The target is a DUF4890 domain-containing protein from a Flavobacteriaceae bacterium.

Target sequence: MKITTMKKLLLMPILCFLNLSFSQQNNEKLNKIFNPEQEAILTTKQLSLRLDLTNLQEEKIITFLKSHLIEGEKIRQKRKKGISEDESFNLRVQFLDHQKLLQEKFKLILDENQYKEWRARQKLRNENSEKRRNRIKKR

Starting minibinder: DDDDDELVESLEVEFIVGDGRVSVVAFMFRNPKGYRMTARLFYYDPISDEDDVISLGESTSSSGARRAFFRLFQKALEEALLYIEDILEDE

This is the structural model for those sequences.
């Protein structure tokens, strides 16, 4: 079965759902499955499986991620609002600075091998994101 | 010019994809020259703290704007599903 065919089958139910929910677009909770505390815990447990975190490392990361995810979400929501070029630049800088805070905190909490492995995953994700972006540009 | 644009329609959908999420956001604006429509994709992965913002299309219309808006959004969702598939293959 071709990937394009399966995508069309999945798209039809989504379009029907969106039409039925059109009048509810102003819901601030529309994009949240879990609250920020729950997301911090789940993200930390996933990191623990990949990096073999200690219990103390998990506690420190959960505490940091609670606020980090909240502040990051504020930045992402502002970027969604269709803002001016100057605001877009400032929000991009804010997001990069926000990412830097995470890197600095993880460098303090994780040991050298854990940190290197986490950074290697970031690099892979960035490379994959660039490939995906380039694929869209070609279309 | 852009200050005269009035937001008249918006659509947003969010997909949970592995550890991350993908949102498709579309806007339709009205101005004295007609209608302007945009669609963008937003990606966030909390494990790597990565995000992306990608334009999925833009359009203008003087008539049939609502139909054109839904067609833009449909095409944007098709592109988003390809993007989601790529995320899943990368895992």
């Amino acid at each position: 079965m071709k990937i394009t065919t399966m995508k069309k089958l999945l798209l039809m139910p989504i379009l029907c759902f969106l039409n039925l929910s059109f009048s509810q677009q102003n819901n601030e909770k529309l994009n949240k499955i879990f609250n920020p505390e729950q997301e911090a815990i789940l993200t930390t447990k996933q990191l623990s499986l990949r990096l073999d975190l200690t219990n103390l490392q998990e506690e420190k990361i959960i505490t940091f991620l609670k606020s980090h995810l909240i502040e990051g979400e504020k930045i992402r929501q502002k970027r969604k609002k269709g803002i001016s070029e100057d605001e877009s630049f400032n929000l991009r800088v804010q997001f990069l600075d926000h990412q830097k805070l995470l890197q600095e905190k993880f460098k303090l909490i994780l040991d050298e091998n854990q940190y290197k492995e986490w950074r290697a995953r970031q690099k892979l994700r960035n490379e994959n994101s660039e490939k995906r972006r380039n694929r869209i540009k070609k279309r | 010019d852009d200050d005269d644009d009035e937001l008249v329609e918006s659509l947003e959908v969010e997909f949970i994809v592995g550890d991350g999420r993908v949102s498709v956001v579309a806007f339709m604006f009205r101005n004295p020259k007609g209608y302007r429509m945009t669609a963008r994709l937003f990606y966030y992965d909390p494990i790597s703290d990565e995000d992306d913002v990608i334009s999925l299309g833009e359009s203008t219309s003087s008539s049939g704007a609502r139909r054109a808006f839904f067609r833009l959004f449909q095409k944007a969702l098709e592109e988003a599903l390809l993007y989601i598939e790529d995320i899943l293959e990368d895992e």

Every structure and every effect on binding described here is predicted by computation, not measured.

## Candidate 1: S10->T + D51->E

With S10->T + D51->E, predicted binding is weaker, and the starting design remains the incumbent. Binder S10, on strand 1, has no stable contact, while D51, on strand 4, forms salt bridges with target R79 and R92 and rests against F95. The candidate cannot be placed reliably on the target, so its contacts cannot show which replacement is responsible.

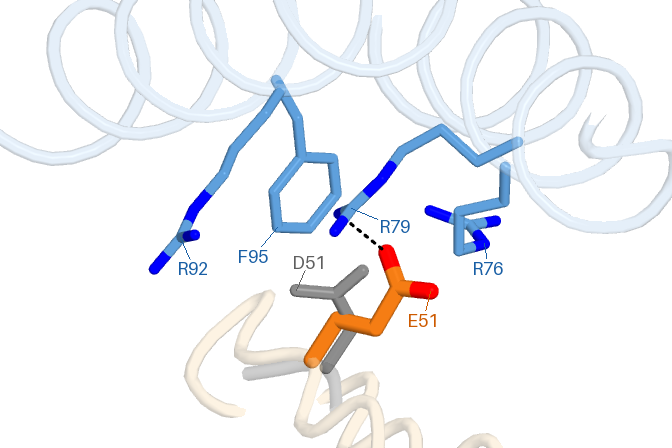
D51->E near target R76, R79, R92 and F95, with the old side chain gray, the new one orange and target residues blue. These views use one predicted model apiece and draw its polar contacts as dashes; the text goes by what most predictions agree on, which may be fewer bonds.

## Candidate 2: P46->A

P46->A is predicted to be neutral and is not kept. In the binder loop between strands 3 and 4, proline and alanine both merely graze target T43. Binder I16 and I47 lose some packing at no evident cost, which suggests that the proline ring is dispensable.

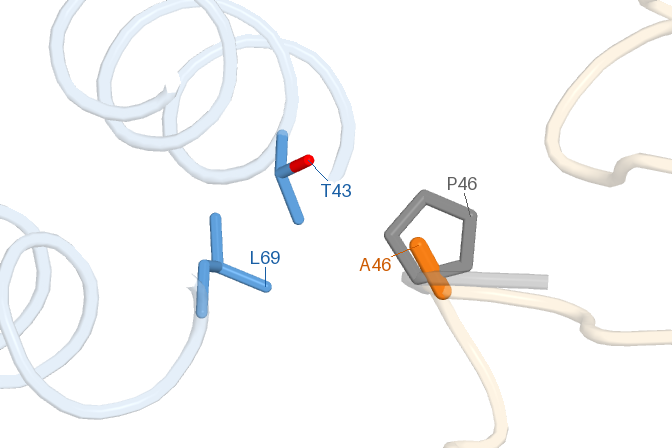
P46->A beside target T43 and L69.

## Candidate 3: F27->N

F27->N is predicted to strengthen binding. On binder strand 2, the phenyl ring lies against target K80 and K81; asparagine instead hydrogen-bonds to the K80 backbone. A small amide that satisfies a main-chain group plausibly suits this polar patch better than a ring resting on flexible lysines. Binder E12, D45 and I47 also gain packing, and the candidate becomes the incumbent.

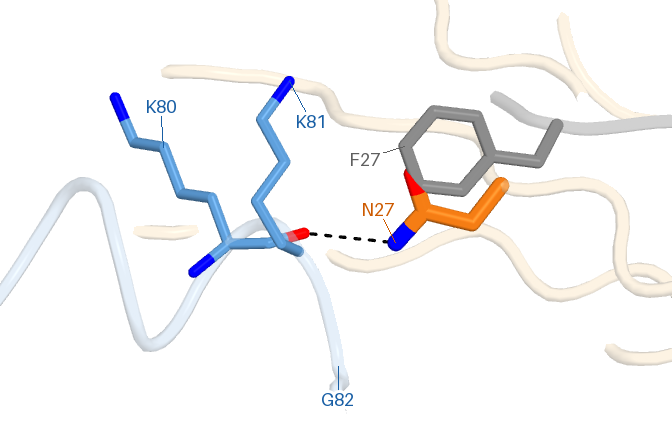
F27->N with target K80, K81 and G82.

## Candidate 4: I47->E + E85->A

I47->E + E85->A leaves predicted binding unchanged, and neither is retained. Binder loop residue I47 packs against target T43, Q46, L47, R50 and R121. Glutamate keeps the L47 and R50 packing and a backbone hydrogen bond to target W118, and adds a salt bridge with R50. On the binder helix, A85 gives up contact with target K7. Gains and losses may cancel.

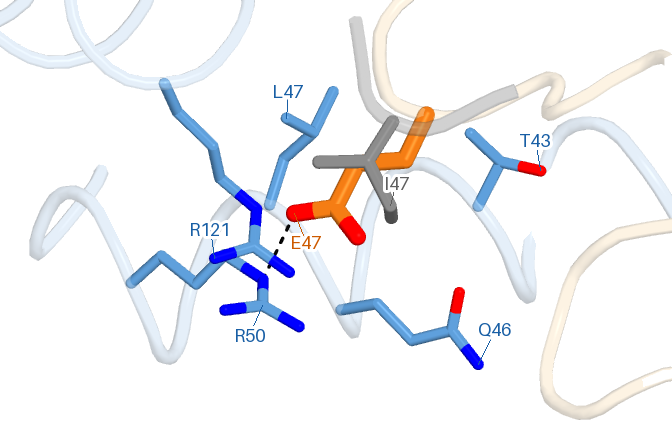
I47->E among target T43, Q46, L47, R50 and R121.

## Candidate 5: Y83->K + E85->A

Predicted binding is far weaker with Y83->K + E85->A, so the incumbent stands. Y83, on the binder helix, hydrogen-bonds to target R132 and lies against both R132 and I136. Lysine retains only the R132 packing, A85 again loses target K7, and the binder shifts position. Since E85->A is tolerated in candidate 4, the likelier cause is lysine, which puts a positive charge beside arginine in place of a broad ring.

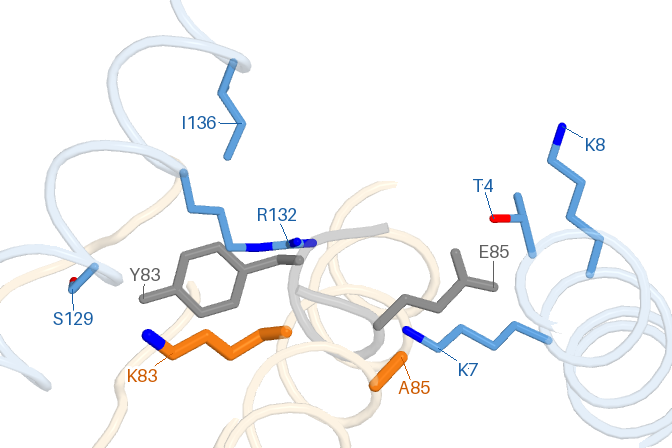
Y83->K + E85->A with target T4, K7, K8, S129, R132 and I136.

## Candidate 6: D51->E

D51->E alone ranks higher and is carried forward. Glutamate preserves the salt bridge with target R79 and the contact with F95, and its extra methylene probably provides the reach for new packing against R76. Binder E50 also gains a hydrogen bond to target Q99. This casts suspicion on S10->T in candidate 1, although that candidate also lacks N27.

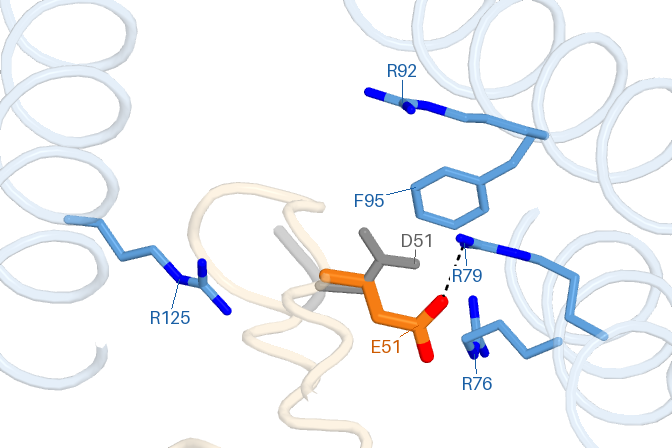
D51->E with target R76, R79, R92, F95 and R125.

## Candidate 7: E91->Q

Removing a charge with E91->Q is predicted to be harmless but brings no gain, and it is dropped. Neither side chain holds a lasting target contact at the binder's C-terminus in this comparison. Elsewhere, binder D45 gains a salt bridge with target R121 while D52 loses one with R133.

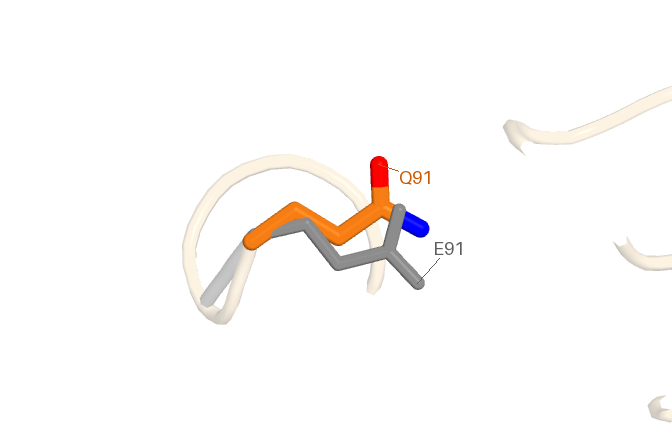
E91->Q, with no target residue near enough to draw.

## Candidate 8: P46->H + L82->S

The pair P46->H + L82->S is predicted to be deleterious and is discarded. Histidine hydrogen-bonds to target T43, but the backbone bond from neighboring binder I47 to target W118 disappears, as does the bond from binder D19 to target Q46. On the helix, serine loses leucine's packing against target R139. A disturbed loop, the lost packing or both could outweigh the new bond.

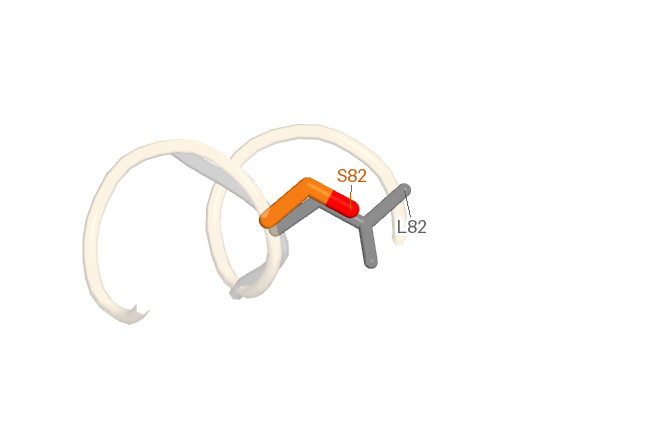
L82->S, with the old binder laid onto the new pose and no target residue near enough to draw.

## Candidate 9: I47->E + E50->V

I47->E + E50->V is predicted to be beneficial and yields a new incumbent. E47 again pairs with target R50 and preserves the backbone bond to W118. On strand 4, valine gives up hydrogen bonds to target Q99 and R125 and packs against R125 and N126. Binder D19 gains salt bridges with target R121 and R125.

Valine favors strand geometry and can cover the aliphatic stem of arginine, which may help here. The neutral candidate 4 also points toward E50->V, but neither replacement is tested alone.

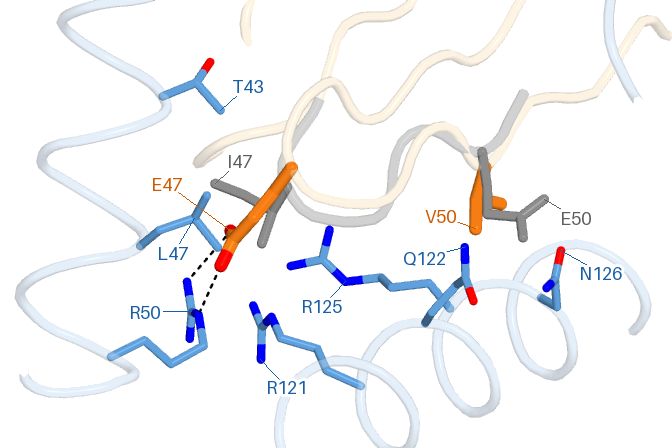
I47->E + E50->V with target T43, L47, R50, R121, Q122, R125 and N126.

## Candidate 10: L11->V + F70->T

Predicted binding holds level with L11->V + F70->T, and the incumbent stays. On binder strand 1, valine touches target F22 just as leucine does. Helix residue F70 has no persistent contact, and threonine only brushes target N19 and F22. Neither position appears to need its larger side chain.

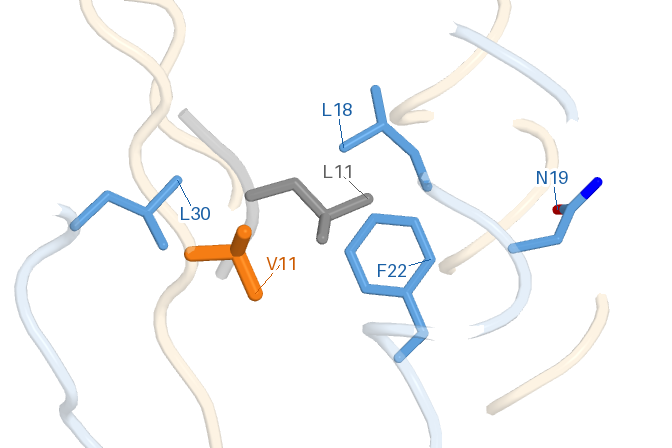
L11->V near target L18, N19, F22 and L30.

## Candidate 11: F70->I

F70->I ranks alongside the incumbent and is not adopted. Neither hydrophobic side chain engages the target steadily. Binder Y44 gains a hydrogen bond to target R76 and binder E51 loses a salt bridge with target R92, with no apparent net effect.

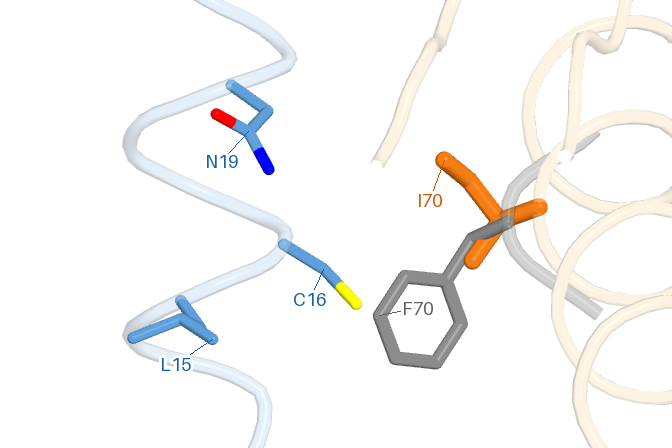
F70->I near target L15, C16 and N19.

## Candidate 12: D52->G + L82->A

D52->G + L82->A is predicted to be neutral and is set aside. On strand 4, glycine forfeits a hydrogen bond to target S129 and a salt bridge with R133. A82 only skims target I136 and R139, and binder Y83 loses its hydrogen bond to target R132. New contacts with target K81 and I83 may compensate, but the contacts do not clearly explain this tolerance. It does suggest that lost L82 packing is not the whole story in candidate 8.

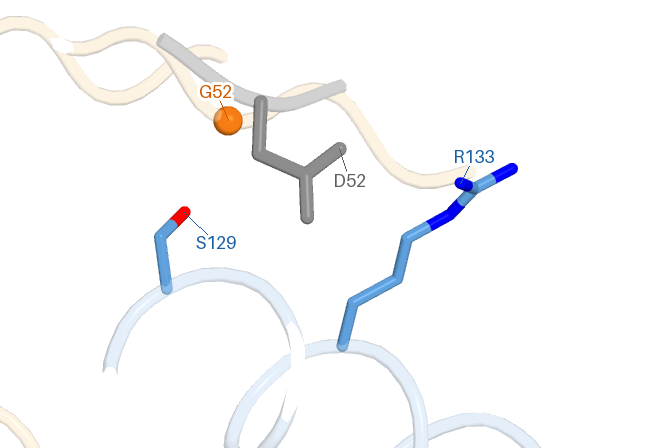
D52->G beside target S129 and R133.

## Candidate 13: R40->L + F70->S

R40->L + F70->S is predicted to weaken binding and is rejected. Binder R40, on strand 3, hydrogen-bonds to the backbone of target R79; leucine cannot, and settles against target I83. The binder moves, and its E12 and V25 lose their packing on target K80. S70 makes no steady contact and earlier replacements there are tolerated, so losing the arginine is the more probable cause.

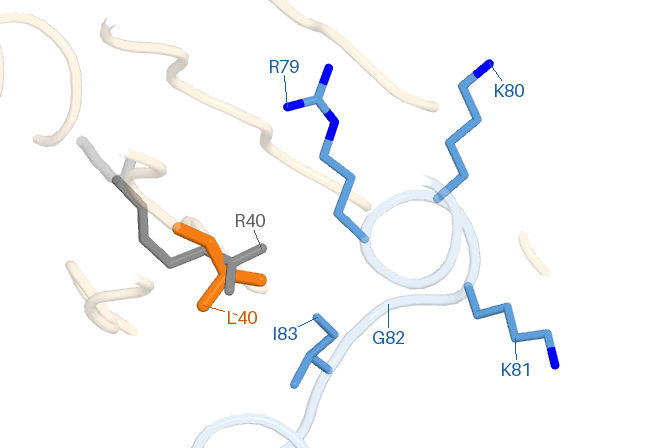
R40->L with target R79, K80, K81, G82 and I83.

## Candidate 14: F70->E

Introducing a charge with F70->E makes no difference to predicted binding, and the incumbent is unchanged. Glutamate, like phenylalanine, finds no stable partner on the target. An acid apparently gains little against this basic protein unless it is placed to meet a positive group.

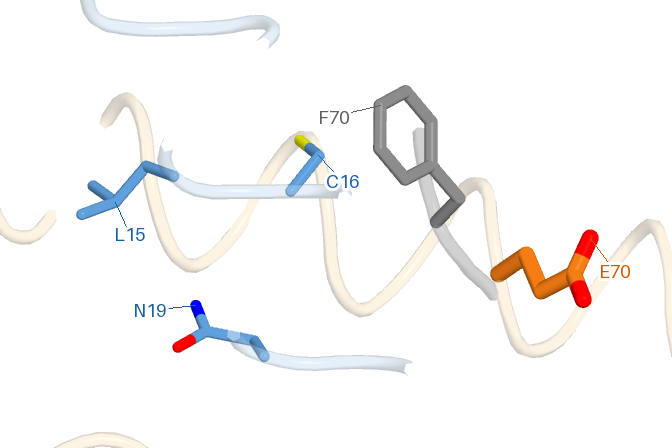
F70->E near target L15, C16 and N19.

## Candidate 15: P46->K + D49->K

P46->K + D49->K ranks far lower and is abandoned. Binder P46 lightly touches target E39, T43 and L69, whereas D49 hydrogen-bonds to target H68, makes a backbone bond to Q99 and nestles against Q99 and L102. No dependable complex emerges with the lysines. Added positive charge near an arginine-rich surface and loss of the close-fitting aspartate are plausible causes, but the two replacements cannot be separated.

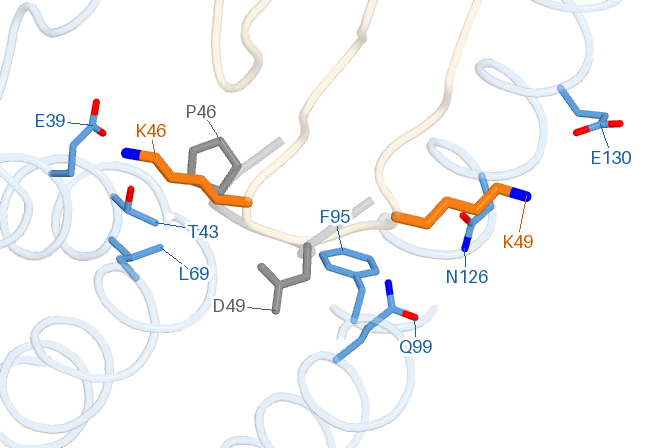
P46->K + D49->K laid onto the earlier design's pose, with target E39, T43, L69, F95, Q99, N126 and E130.

## Candidate 16: S48->T + D90->E

Predicted binding is stronger with S48->T + D90->E, and both are kept. In the binder loop, threonine preserves the backbone hydrogen bond to target Q122 and extends its packing to R121. At the helix end, E90 loses aspartate's salt bridge with target R135 but keeps the one with R132, and now packs against R132 as well as N128. Binder Y43 also gains contact with R132. Each replacement adds a carbon that may improve the fit against an arginine, though their shares are unknown.

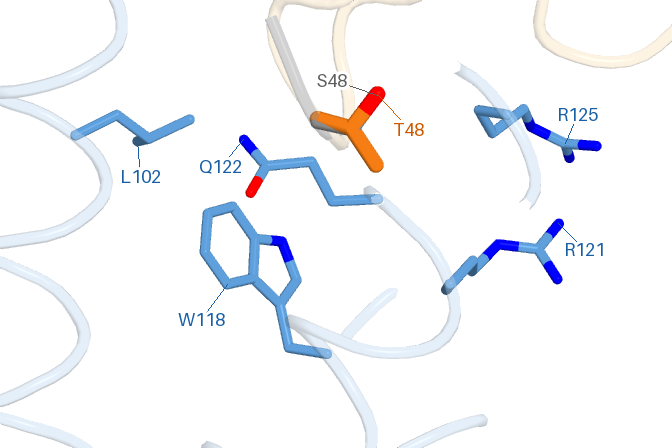
S48->T with target L102, W118, R121, Q122 and R125.

## The resulting design

The best design is candidate 16, which carries F27->N + I47->E + S48->T + E50->V + D51->E + D90->E. It ranks far higher than the start, and its interface is predicted with confidence.

Final sequence: DDDDDELVESLEVEFIVGDGRVSVVANMFRNPKGYRMTARLFYYDPETDVEDVISLGESTSSSGARRAFFRLFQKALEEALLYIEDILEEE

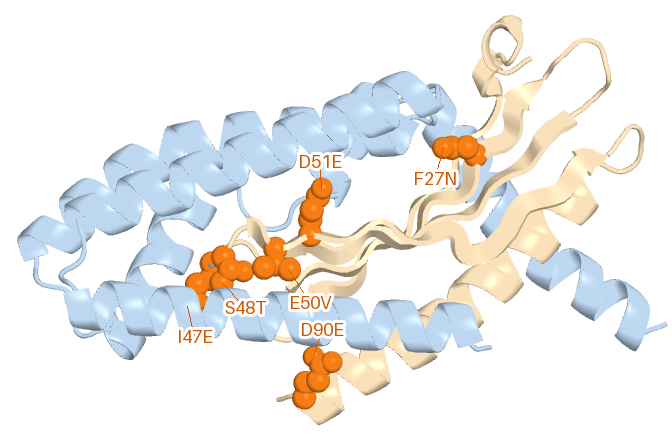
The whole final complex, with the target pale blue, the binder pale orange and side chains that differ from the start as orange spheres.

## What the target asks of a binder

The predictions favor an acidic binder that both pairs with the target's arginines and packs along them. The central stretch is binder 47 to 51: glutamate at 47 for target R50 and R121, threonine at 48 against R121 and Q122, aspartate at 49 for H68, valine at 50 against R125 and N126, and glutamate at 51 for R79, R76 and F95. Its backbone bonds to target W118, Q122 and Q99 appear worth preserving.

On one flank, the favored residues are binder N27 and R40, which hydrogen-bond to the target backbone at K80 and R79. On the other, binder Y83 covers target R132 and I136, with acids at 86 and 90 meeting nearby arginines. Binder position 70 accepts varied chemistry, and 11, 52, 82, 85 and 91 tolerate at least one substitute.

The predictions disfavor candidates with lysine at binder 83 or at 46 and 49, with leucine in place of R40, or with histidine at 46 together with serine at 82. S10->T also deserves caution. Each of these warnings comes from a paired replacement, so blame on any single residue remains an inference.